The target is a bacterial L-rhamnose mutarotase, or possibly one domain of it: MKCRMFSAFRLKPESVPEYVRLHQQVWPELLQVYREAGITQISCFLNGCDVVVYSEYEQEVYQQAKESLSHNSIELRWQALMQTLRDPYFQVLRFEEIFHMSALEGNL

The starting binder is a nanobody of 116 residues: EVQLQASGGGLVQAGGSLRLSCAASRSLSSFVFMGWYRQAPGKQRELVASIVLNGRLTYPDSVKGRFAISRDNAENTVYLQMNSLKPEDTAVYYCNTLDRRGEEFWGQGTQVTVSS

Predicted starting complex, target first:
């Protein structure tokens, strides 16, 4: 079953250029780790210091993989780097999906 | 340019202890991640301990409670204390760091051999 996730957080103002630079060349081995965990789409959007992240995942694969992902050494290194760029006083926002439309599947 | 010098490996009996050292050519405060990895013959390299800039530690279950990572900022050195060693801990051990720009550095390995 394909699921969707949406979250938001804030960067330190001085970290915005480095955040953008790192996302122009996200580590290939990290992308492979995410694909193996059932993550099929990730999009990061930026406005000023505000970042929103949209992802899609295959629920069964992701649920089986997420504990292993949380201990994965490549993921740990990436998250250690990302943590230095975030505003530590801004809580990550999670959003409930209240509408979904897909023109490609079942919506005819 | 970052140089990492790992040392302290050797031969030890099962149940014994070793302390590995990784001396860095740069202040440890310049790294967001510092870790120890190991690679046994025919196996992939695996993380056995890490410490991040804010001090958070991570260990896989295979070594949790037996291994401890620490750092000495004055000496620019990261340590791995290995207790209750088992033959399956036999491997080449590597230290690894990641800087604030995402650049990764590796030390040369140090051999740890645990006899039964």
């Amino acid at each position: 079953m394909k699921c969707r996730m949406f979250s938001a957080f804030r960067l330190k103002p001085e970290s915005v250029p480095e955040y953008v630079r790192l996302h122009q060349q996200v580590w290939p081995e990290l992308l492979q780790v995410y694909r193996e965990a059932g993550i099929t789409q990730i999009s990061c959007f930026l406005n000023g210091c505000d970042v929103v992240v949209y992802s899609e995942y295959e629920q069964e694969v992701y649920q089986q993989a997420k504990e292993s992902l949380s201990h994965n050494s490549i993921e740990l290194r990436w998250q250690a780097l990302m943590q230095t760029l975030r505003d530590p006083y801004f809580q990550v926002l999670r959003f409930e999906e209240i509408f979904h439309m897909s023109a490609l599947e079942g919506n005819l | 340019e970052v140089q990492l010098q790992a040392s302290g490996g050797g031969l030890v009996q099962a149940g014994g202890s070793l302390r590995l050292s990784c001396a860095a050519s740069r202040s440890l405060s310049s790294f967001v991640f510092m870790g120890w990895y190991r690679q046994a013959p025919g196996k992939q390299r695996e993380l056995v301990a890490s410490i991040v800039l804010n001090g958070r530690l991570t260990y896989p279950d295979s070594v949790k409670g037996r291994f401890a990572i620490s750092r000495d900022n004055a000496e620019n050195t990261v340590y791995l204390q290995m207790n209750s060693l088992k033959p399956e801990d036999t491997a080449v051990y590597y230290c690894n760091t990641l800087d604030r720009r995402g650049e990764e550095f590796w030390g040369q390995g140090t051999q740890v051999t645990v006899s039964s």

The site is mostly helical. One stretch of the target supplies Glu18, Arg21 and Leu22, another runs from Ser70 to Thr84, and a loop contributes Trp27. Both chains are numbered sequentially, without an antibody numbering scheme.

The nanobody's Val32 rests on the target's Ala80, Leu81 and Thr84. From its framework, Tyr37 and Leu47 sit against the target's Ser73, with Tyr37 also hydrogen bonding to the target's Arg77. Each candidate edits the working design, the best so far. Every structure here, like every gain, loss or tie, is a computational estimate rather than a measurement.

## Candidate 1: N54P/T58P/R100A/G102R

In the binder's CDR2, Asn54 grazes the target's Gln83 and Thr58 rests on its Leu76. In CDR3, Arg100 brushes the target's Glu18, Leu81 and Thr84, and Gly102 its Trp27 and Leu81.

The variant's predicted binding falls far short of the working design's, and no reliable pose emerges. Two prolines could distort CDR2, though any of the four edits might be responsible.

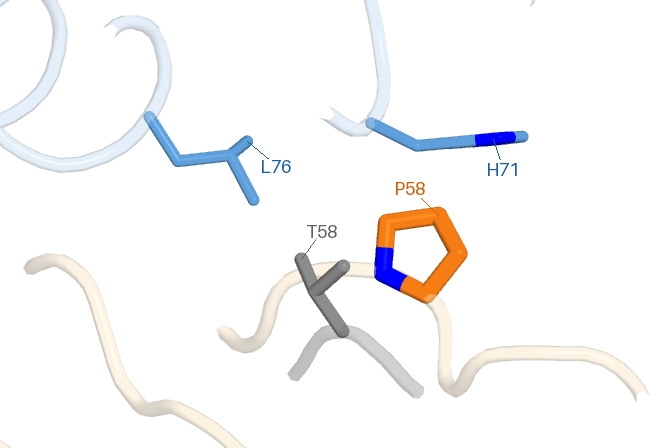
T58P by the target's His71 and Leu76, overlaid on the earlier pose, with the old side chain gray, the new one orange and target residues blue. Each close-up shows one of several predicted models, with close polar atoms joined by dashes; the discussion ignores those that don't recur across predictions.

## Candidate 2: F33L/V52I/N96I/R101S

The binder's Phe33 lies against the target's Leu76 and Arg77, Val52 against its Ala80, and Asn96 just reaches its Arg77. The binder's Arg101 forms a salt bridge with the target's Glu18 and a backbone hydrogen bond with its Arg21.

This variant is predicted to bind much worse and cannot be placed with confidence. Giving up both an aromatic ring and a salt bridge is plausibly costly.

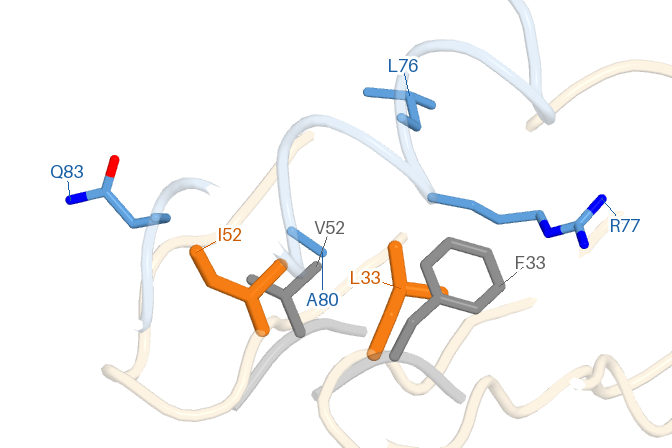
F33L and V52I with the target's Leu76, Arg77, Ala80 and Gln83.

## Candidate 3: R101K

This edit keeps the positive charge of the binder's Arg101, which pairs with the target's Glu18 while lying near the like-charged Arg21.

R101K likely makes a looser binder. Lys101 only skims the target's Arg21, and both the salt bridge and the backbone hydrogen bond disappear. A new hydrogen bond from the binder's Asn96 to the target's Arg77 does not compensate. Arginine's reach and broad guanidinium group seem to matter beyond charge alone.

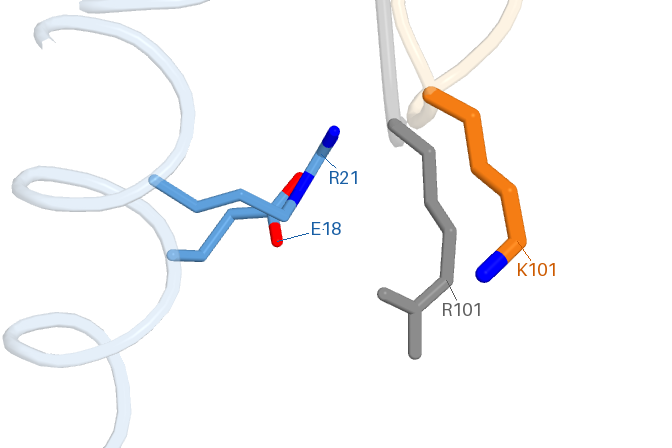
R101K with the target's Glu18 and Arg21.

## Candidate 4: S30R/T58N/R100F/G102A

The binder's Ser30, in CDR1, has no lasting contact. Thr58 leans on the target's Leu76, while Arg100 and Gly102 touch the site only lightly.

The computed call is strongly unfavorable, with no dependable pose. The old contacts are mostly light and do little to explain so large a drop.

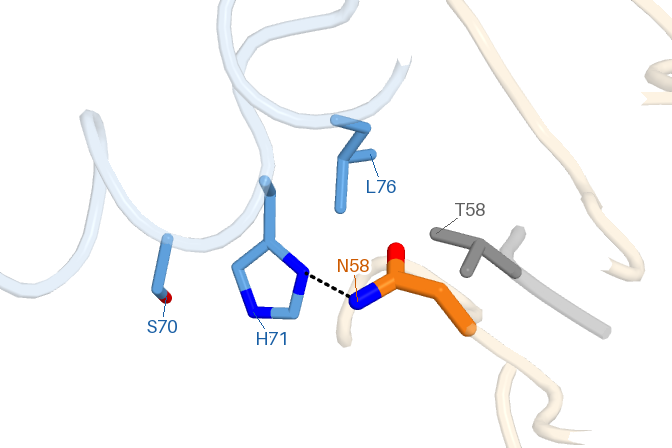
T58N with the target's Ser70, His71 and Leu76.

## Candidate 5: N96W/L98I/R100M/E104D

All four edits fall in CDR3. The binder's Leu98 nestles against the target's Trp27 and Arg77, Glu104 forms a salt bridge with that arginine, and Asn96 and Arg100 make glancing contacts.

In predicted binding, the variant trails the working design badly, and its placement is uncertain. A bulky tryptophan and a reshaped residue 98 might crowd the target's Arg77, but the edits cannot be separated here.

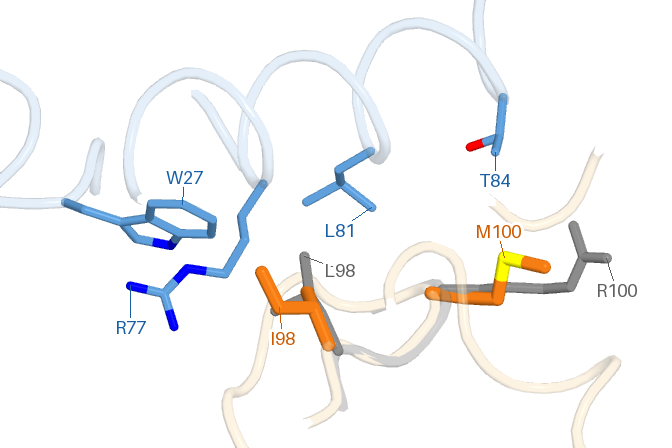
L98I and R100M overlaid on the earlier pose, with the target's Trp27, Arg77, Leu81 and Thr84.

## Candidate 6: E104R

This edit reverses the charge of the binder's Glu104, the salt-bridge partner of the target's Arg77.

The variant is expected to bind far worse, and no credible complex forms. An attraction presumably becomes a repulsion between two arginines.

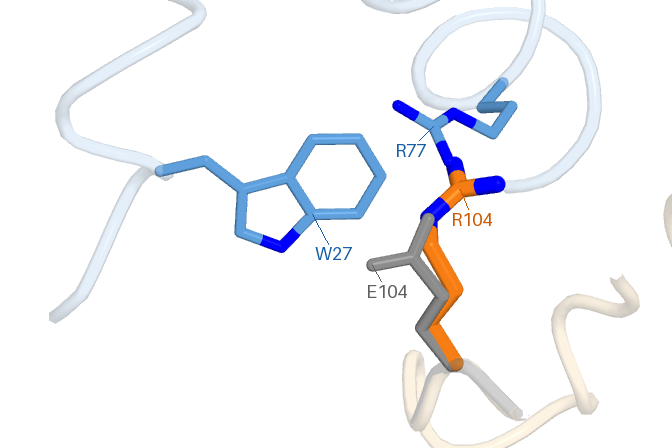
E104R overlaid on the earlier pose, with the target's Trp27 and Arg77.

## Candidate 7: V52I

The binder's Val52, which sits against the target's Ala80, gains one carbon.

V52I likely loosens binding. Ile52 still meets the target's Ala80, so the contacts offer no clear explanation. There may be little spare room against this helix.

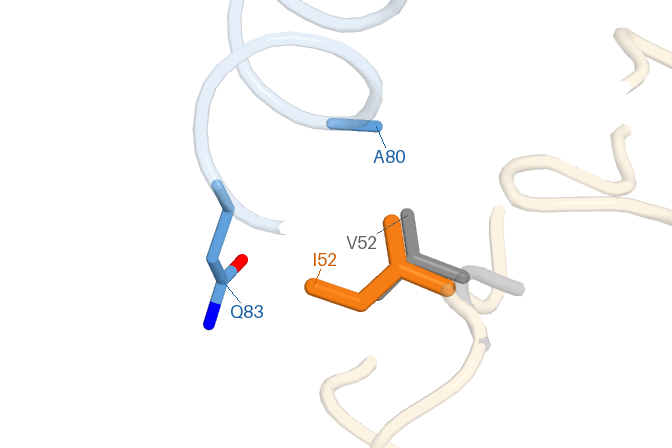
V52I with the target's Ala80 and Gln83.

## Candidate 8: F33L/R56M/N96S/L98W

The binder's Phe33 and Leu98 both press on the target's Arg77, and on its Leu76 and Trp27 respectively. The binder's Arg56 grazes the target's Gln83, and Asn96 its Arg77.

The predicted effect is very unfavorable, with no trustworthy pose. Shrinking one hydrophobic neighbor of the target's Arg77 while enlarging another may spoil the fit.

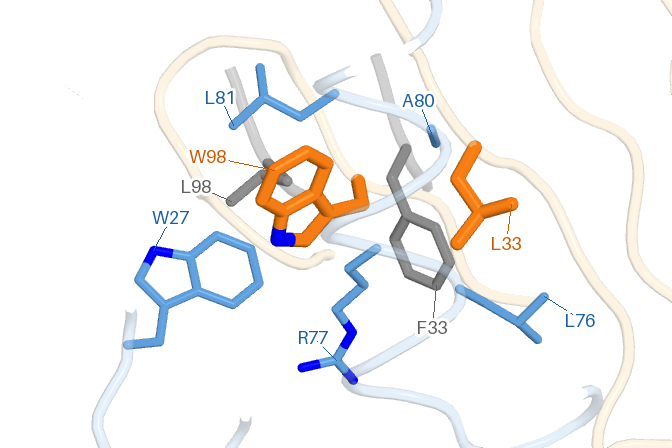
F33L and L98W with the target's Trp27, Leu76, Arg77, Ala80 and Leu81.

## Candidate 9: E104D

The binder's Glu104, paired with the target's Arg77, is shortened by one carbon and keeps its charge.

The variant outperforms the working design in predicted binding and replaces it. Asp104 retains the salt bridge, perhaps with less flexibility to give up on binding. An edit from the unsuccessful candidate 5 thus turns out to help on its own.

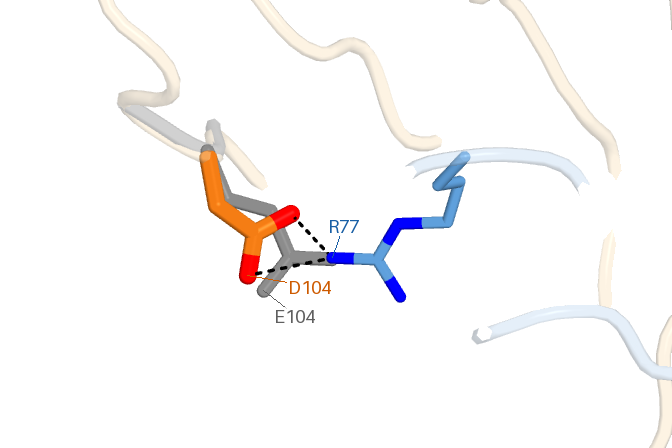
E104D with the target's Arg77.

## Candidate 10: V52A/L53S/G55N/T58S

In CDR2, the binder's Val52 contacts the target's Ala80, Leu53 brushes its Thr84, and Thr58 rests on its Leu76. Gly55 has no steady partner.

This variant is predicted to bind better, and all four edits carry forward. Ser53 hydrogen bonds to the target's Gln83, and Ser58 to its His71 while staying against Leu76. The binder's unedited Asn54 now settles against the target's Gln83. Ala52 keeps only a faint touch on the target's Ala80, and Asn55 makes no lasting contact. Smaller side chains may let the loop reach polar partners, though no single edit can claim the gain.

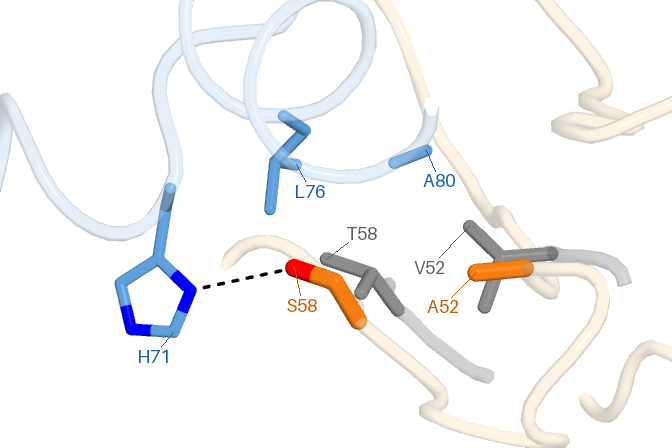
T58S and V52A with the target's His71, Leu76 and Ala80.

## Candidate 11: F33I/S53I/D99N/D104W

The binder's Phe33 now covers the target's Leu76, Arg77 and Ala80. Ser53 hydrogen bonds to the target's Gln83, Asp99 skims its Leu81, and Asp104 pairs with its Arg77.

These edits likely make a far looser binder, with no convincing pose. Isoleucine cannot supply serine's hydroxyl, nor tryptophan aspartate's charge, so several losses may add up.

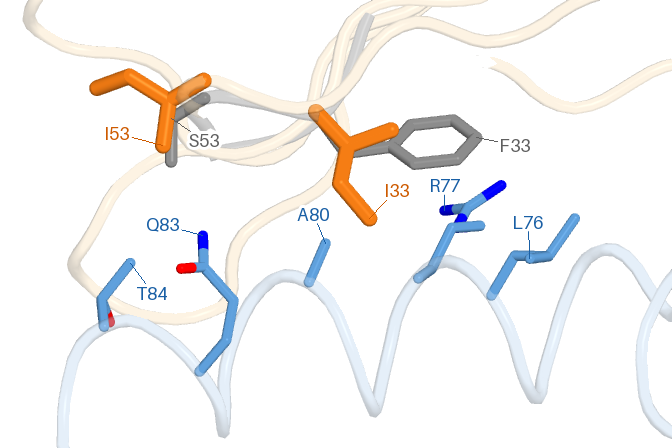
F33I and S53I overlaid on the earlier pose, with the target's Leu76, Arg77, Ala80, Gln83 and Thr84.

## Candidate 12: G102A

This edit adds a methyl group to the binder's Gly102, which lightly touches the target's Trp27 and Leu81.

The computed call is neutral, so the working design keeps glycine. Ala102 brushes the same residues plus the target's Leu22, and the binder's Asn96 gains a hydrogen bond to the target's Arg77. The methyl seems to fit, but extra contacts need not bring a benefit.

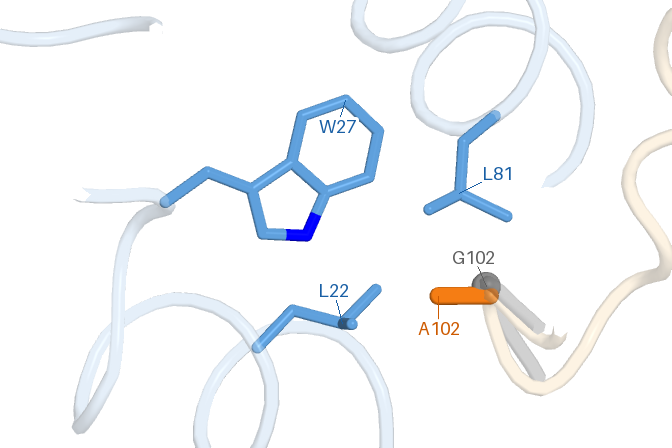
G102A with the target's Leu22, Trp27 and Leu81.

## Candidate 13: F33S/S53N/R101E/D104W

These edits replace the binder's Phe33 over the target's Leu76, Arg77 and Ala80, and Ser53 at its Gln83. They also replace Arg101 and Asp104, which form salt bridges with the target's Glu18 and Arg77.

Predicted binding drops far below the working design's, and the pose is unresolved. Neither bridge can survive, and a glutamate at 101 would probably repel the target's Glu18.

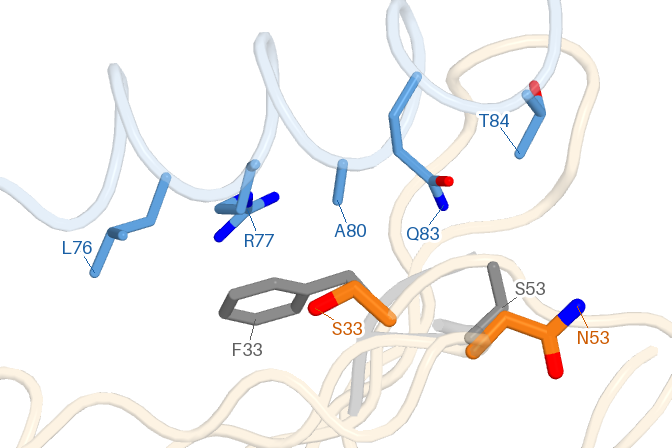
F33S and S53N overlaid on the earlier pose, with the target's Leu76, Arg77, Ala80, Gln83 and Thr84.

## Candidate 14: S53L/L57T/S58T/D104E

Three edits restore starting residues, at the binder's Ser53, Ser58 and Asp104, the partners of the target's Gln83, His71 and Arg77. The fourth changes Leu57, which has no steady contact.

The variant is modelled as binding much worse. Leu53 merely grazes the target's Thr84, Thr58 keeps its Leu76 but loses His71, and the binder's Asn54 slips off the target's Gln83. Thr57 stays clear, and Glu104 keeps the salt bridge. The lost CDR2 contacts probably compound the cost of returning to glutamate.

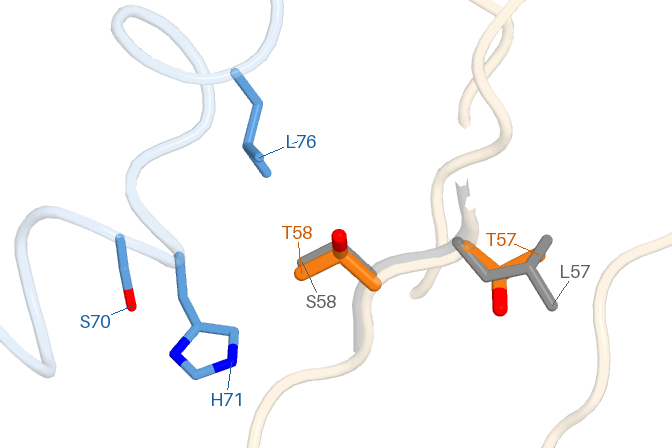
S58T and L57T with the target's Ser70, His71 and Leu76.

## Candidate 15: L98R

This edit puts a positive charge in place of the binder's Leu98, which lies against the target's Trp27 and Arg77.

L98R likely makes a much looser binder, and no reliable placement is found. Arginine probably fits this hydrophobic spot poorly and repels the target's Arg77.

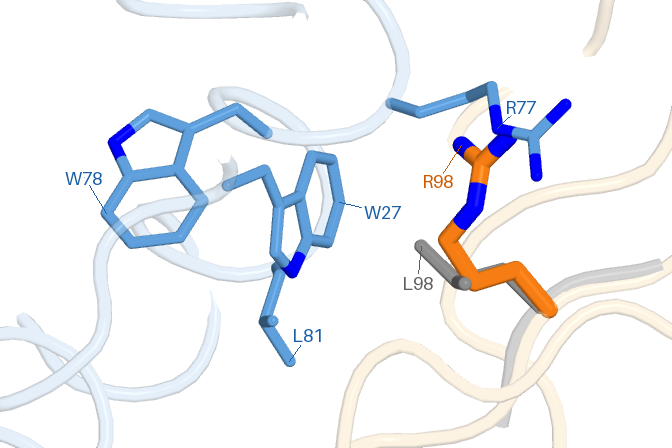
L98R overlaid on the earlier pose, with the target's Trp27, Arg77, Trp78 and Leu81.

## Candidate 16: S58D

The binder's Ser58 hydrogen bonds to the target's His71 and rests on its Leu76. The edit exchanges its hydroxyl for a carboxylate.

The predicted effect is favorable, and this becomes the working design. Asp58 keeps both interactions and also sits snugly against the target's His71. A carboxylate is a strong hydrogen-bond acceptor, which may suit the histidine ring better.

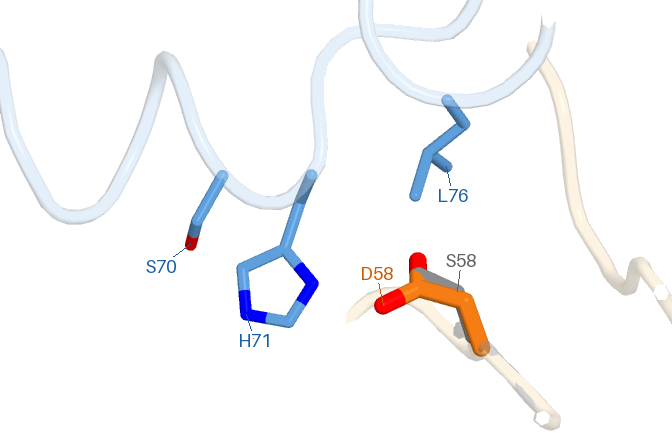
S58D with the target's Ser70, His71 and Leu76.

## Candidate 17: S30R/S53L/L57K/D58T

The binder's Ser30 and Leu57 have no steady partners. Ser53 hydrogen bonds to the target's Gln83, and Asp58 engages its His71 and Leu76.

The variant's computed binding lags far behind the working design's. Arg30 and Lys57 find no partners either. As in candidate 14, Leu53 only brushes the target's Thr84, Thr58 holds just its Leu76, and the binder's Asn54 leaves the target's Gln83. The repetition suggests that these polar contacts matter, without separating positions 53 and 58.

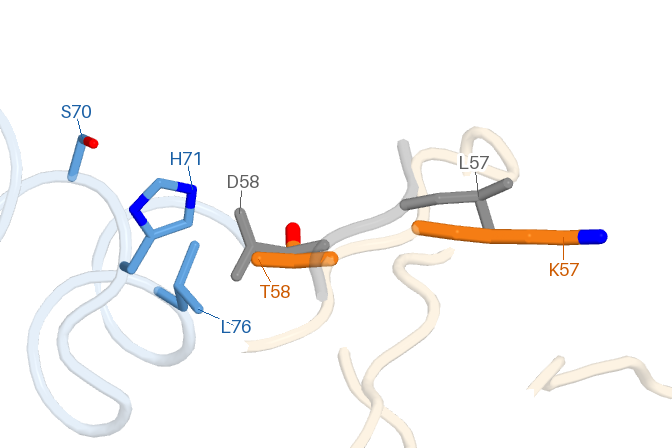
D58T and L57K with the target's Ser70, His71 and Leu76.

## Candidate 18: F33N/S50R/D58N/G102P

The binder's Phe33 spans the target's Leu76, Arg77 and Ala80, and Asp58 holds its His71 and Leu76. Ser50 skims the target's Leu76, and Gly102 its Trp27 and Leu81.

This variant is predicted to bind far worse, with no well-defined pose. The lost ring, the lost negative charge, a bulky arginine and a proline in CDR3 are all possible causes.

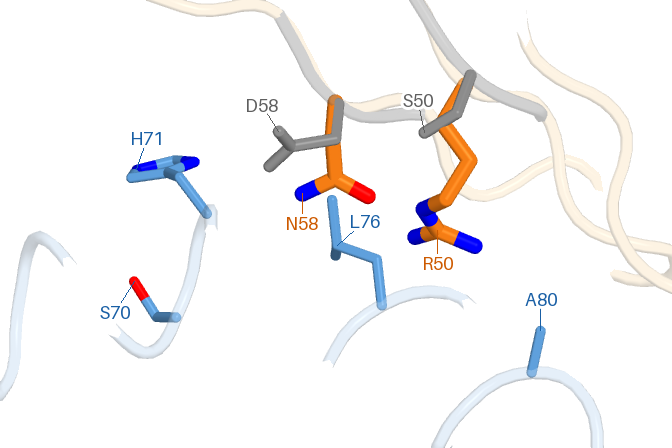
D58N and S50R overlaid on the earlier pose, with the target's Ser70, His71, Leu76 and Ala80.

## What the target wants

The best design is candidate 16, which carries V52A/L53S/G55N/T58D/E104D relative to the start: EVQLQASGGGLVQAGGSLRLSCAASRSLSSFVFMGWYRQAPGKQRELVASIASNNRLDYPDSVKGRFAISRDNAENTVYLQMNSLKPEDTAVYYCNTLDRRGEDFWGQGTQVTVSS

Its modelled interface is confident, and it is predicted to bind far better than the starting nanobody.

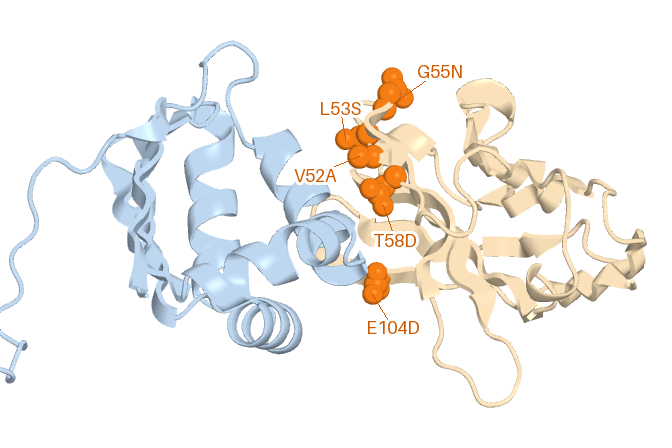
The final complex, with the target pale blue, the binder pale orange and side chains that differ from the start as orange spheres.

The predictions favor a hydrophobic center built from the binder's Val32, Phe33 and Leu98, covering the target's Trp27 and its helix from Leu76 to Thr84. Arginine at 98 is heavily penalized. Every variant lacking Phe33 fares badly, though always with other edits present. The framework's Tyr37 and Leu47 also contribute contacts but were never varied.

Around that center, the predictions favor specific polar partners. The target's Arg77 wants an acid at binder position 104, preferably aspartate, and its Glu18 is better served by arginine than lysine at 101. Its His71 prefers aspartate to serine at 58. Its Gln83 hydrogen bonds with the binder's Ser53 and Asn54 in the final model, pointing to small polar residues there.

The predictions argue against new positive charge facing the target's Arg77, extra bulk at binder position 52, and returning to leucine at 53 together with threonine at 58.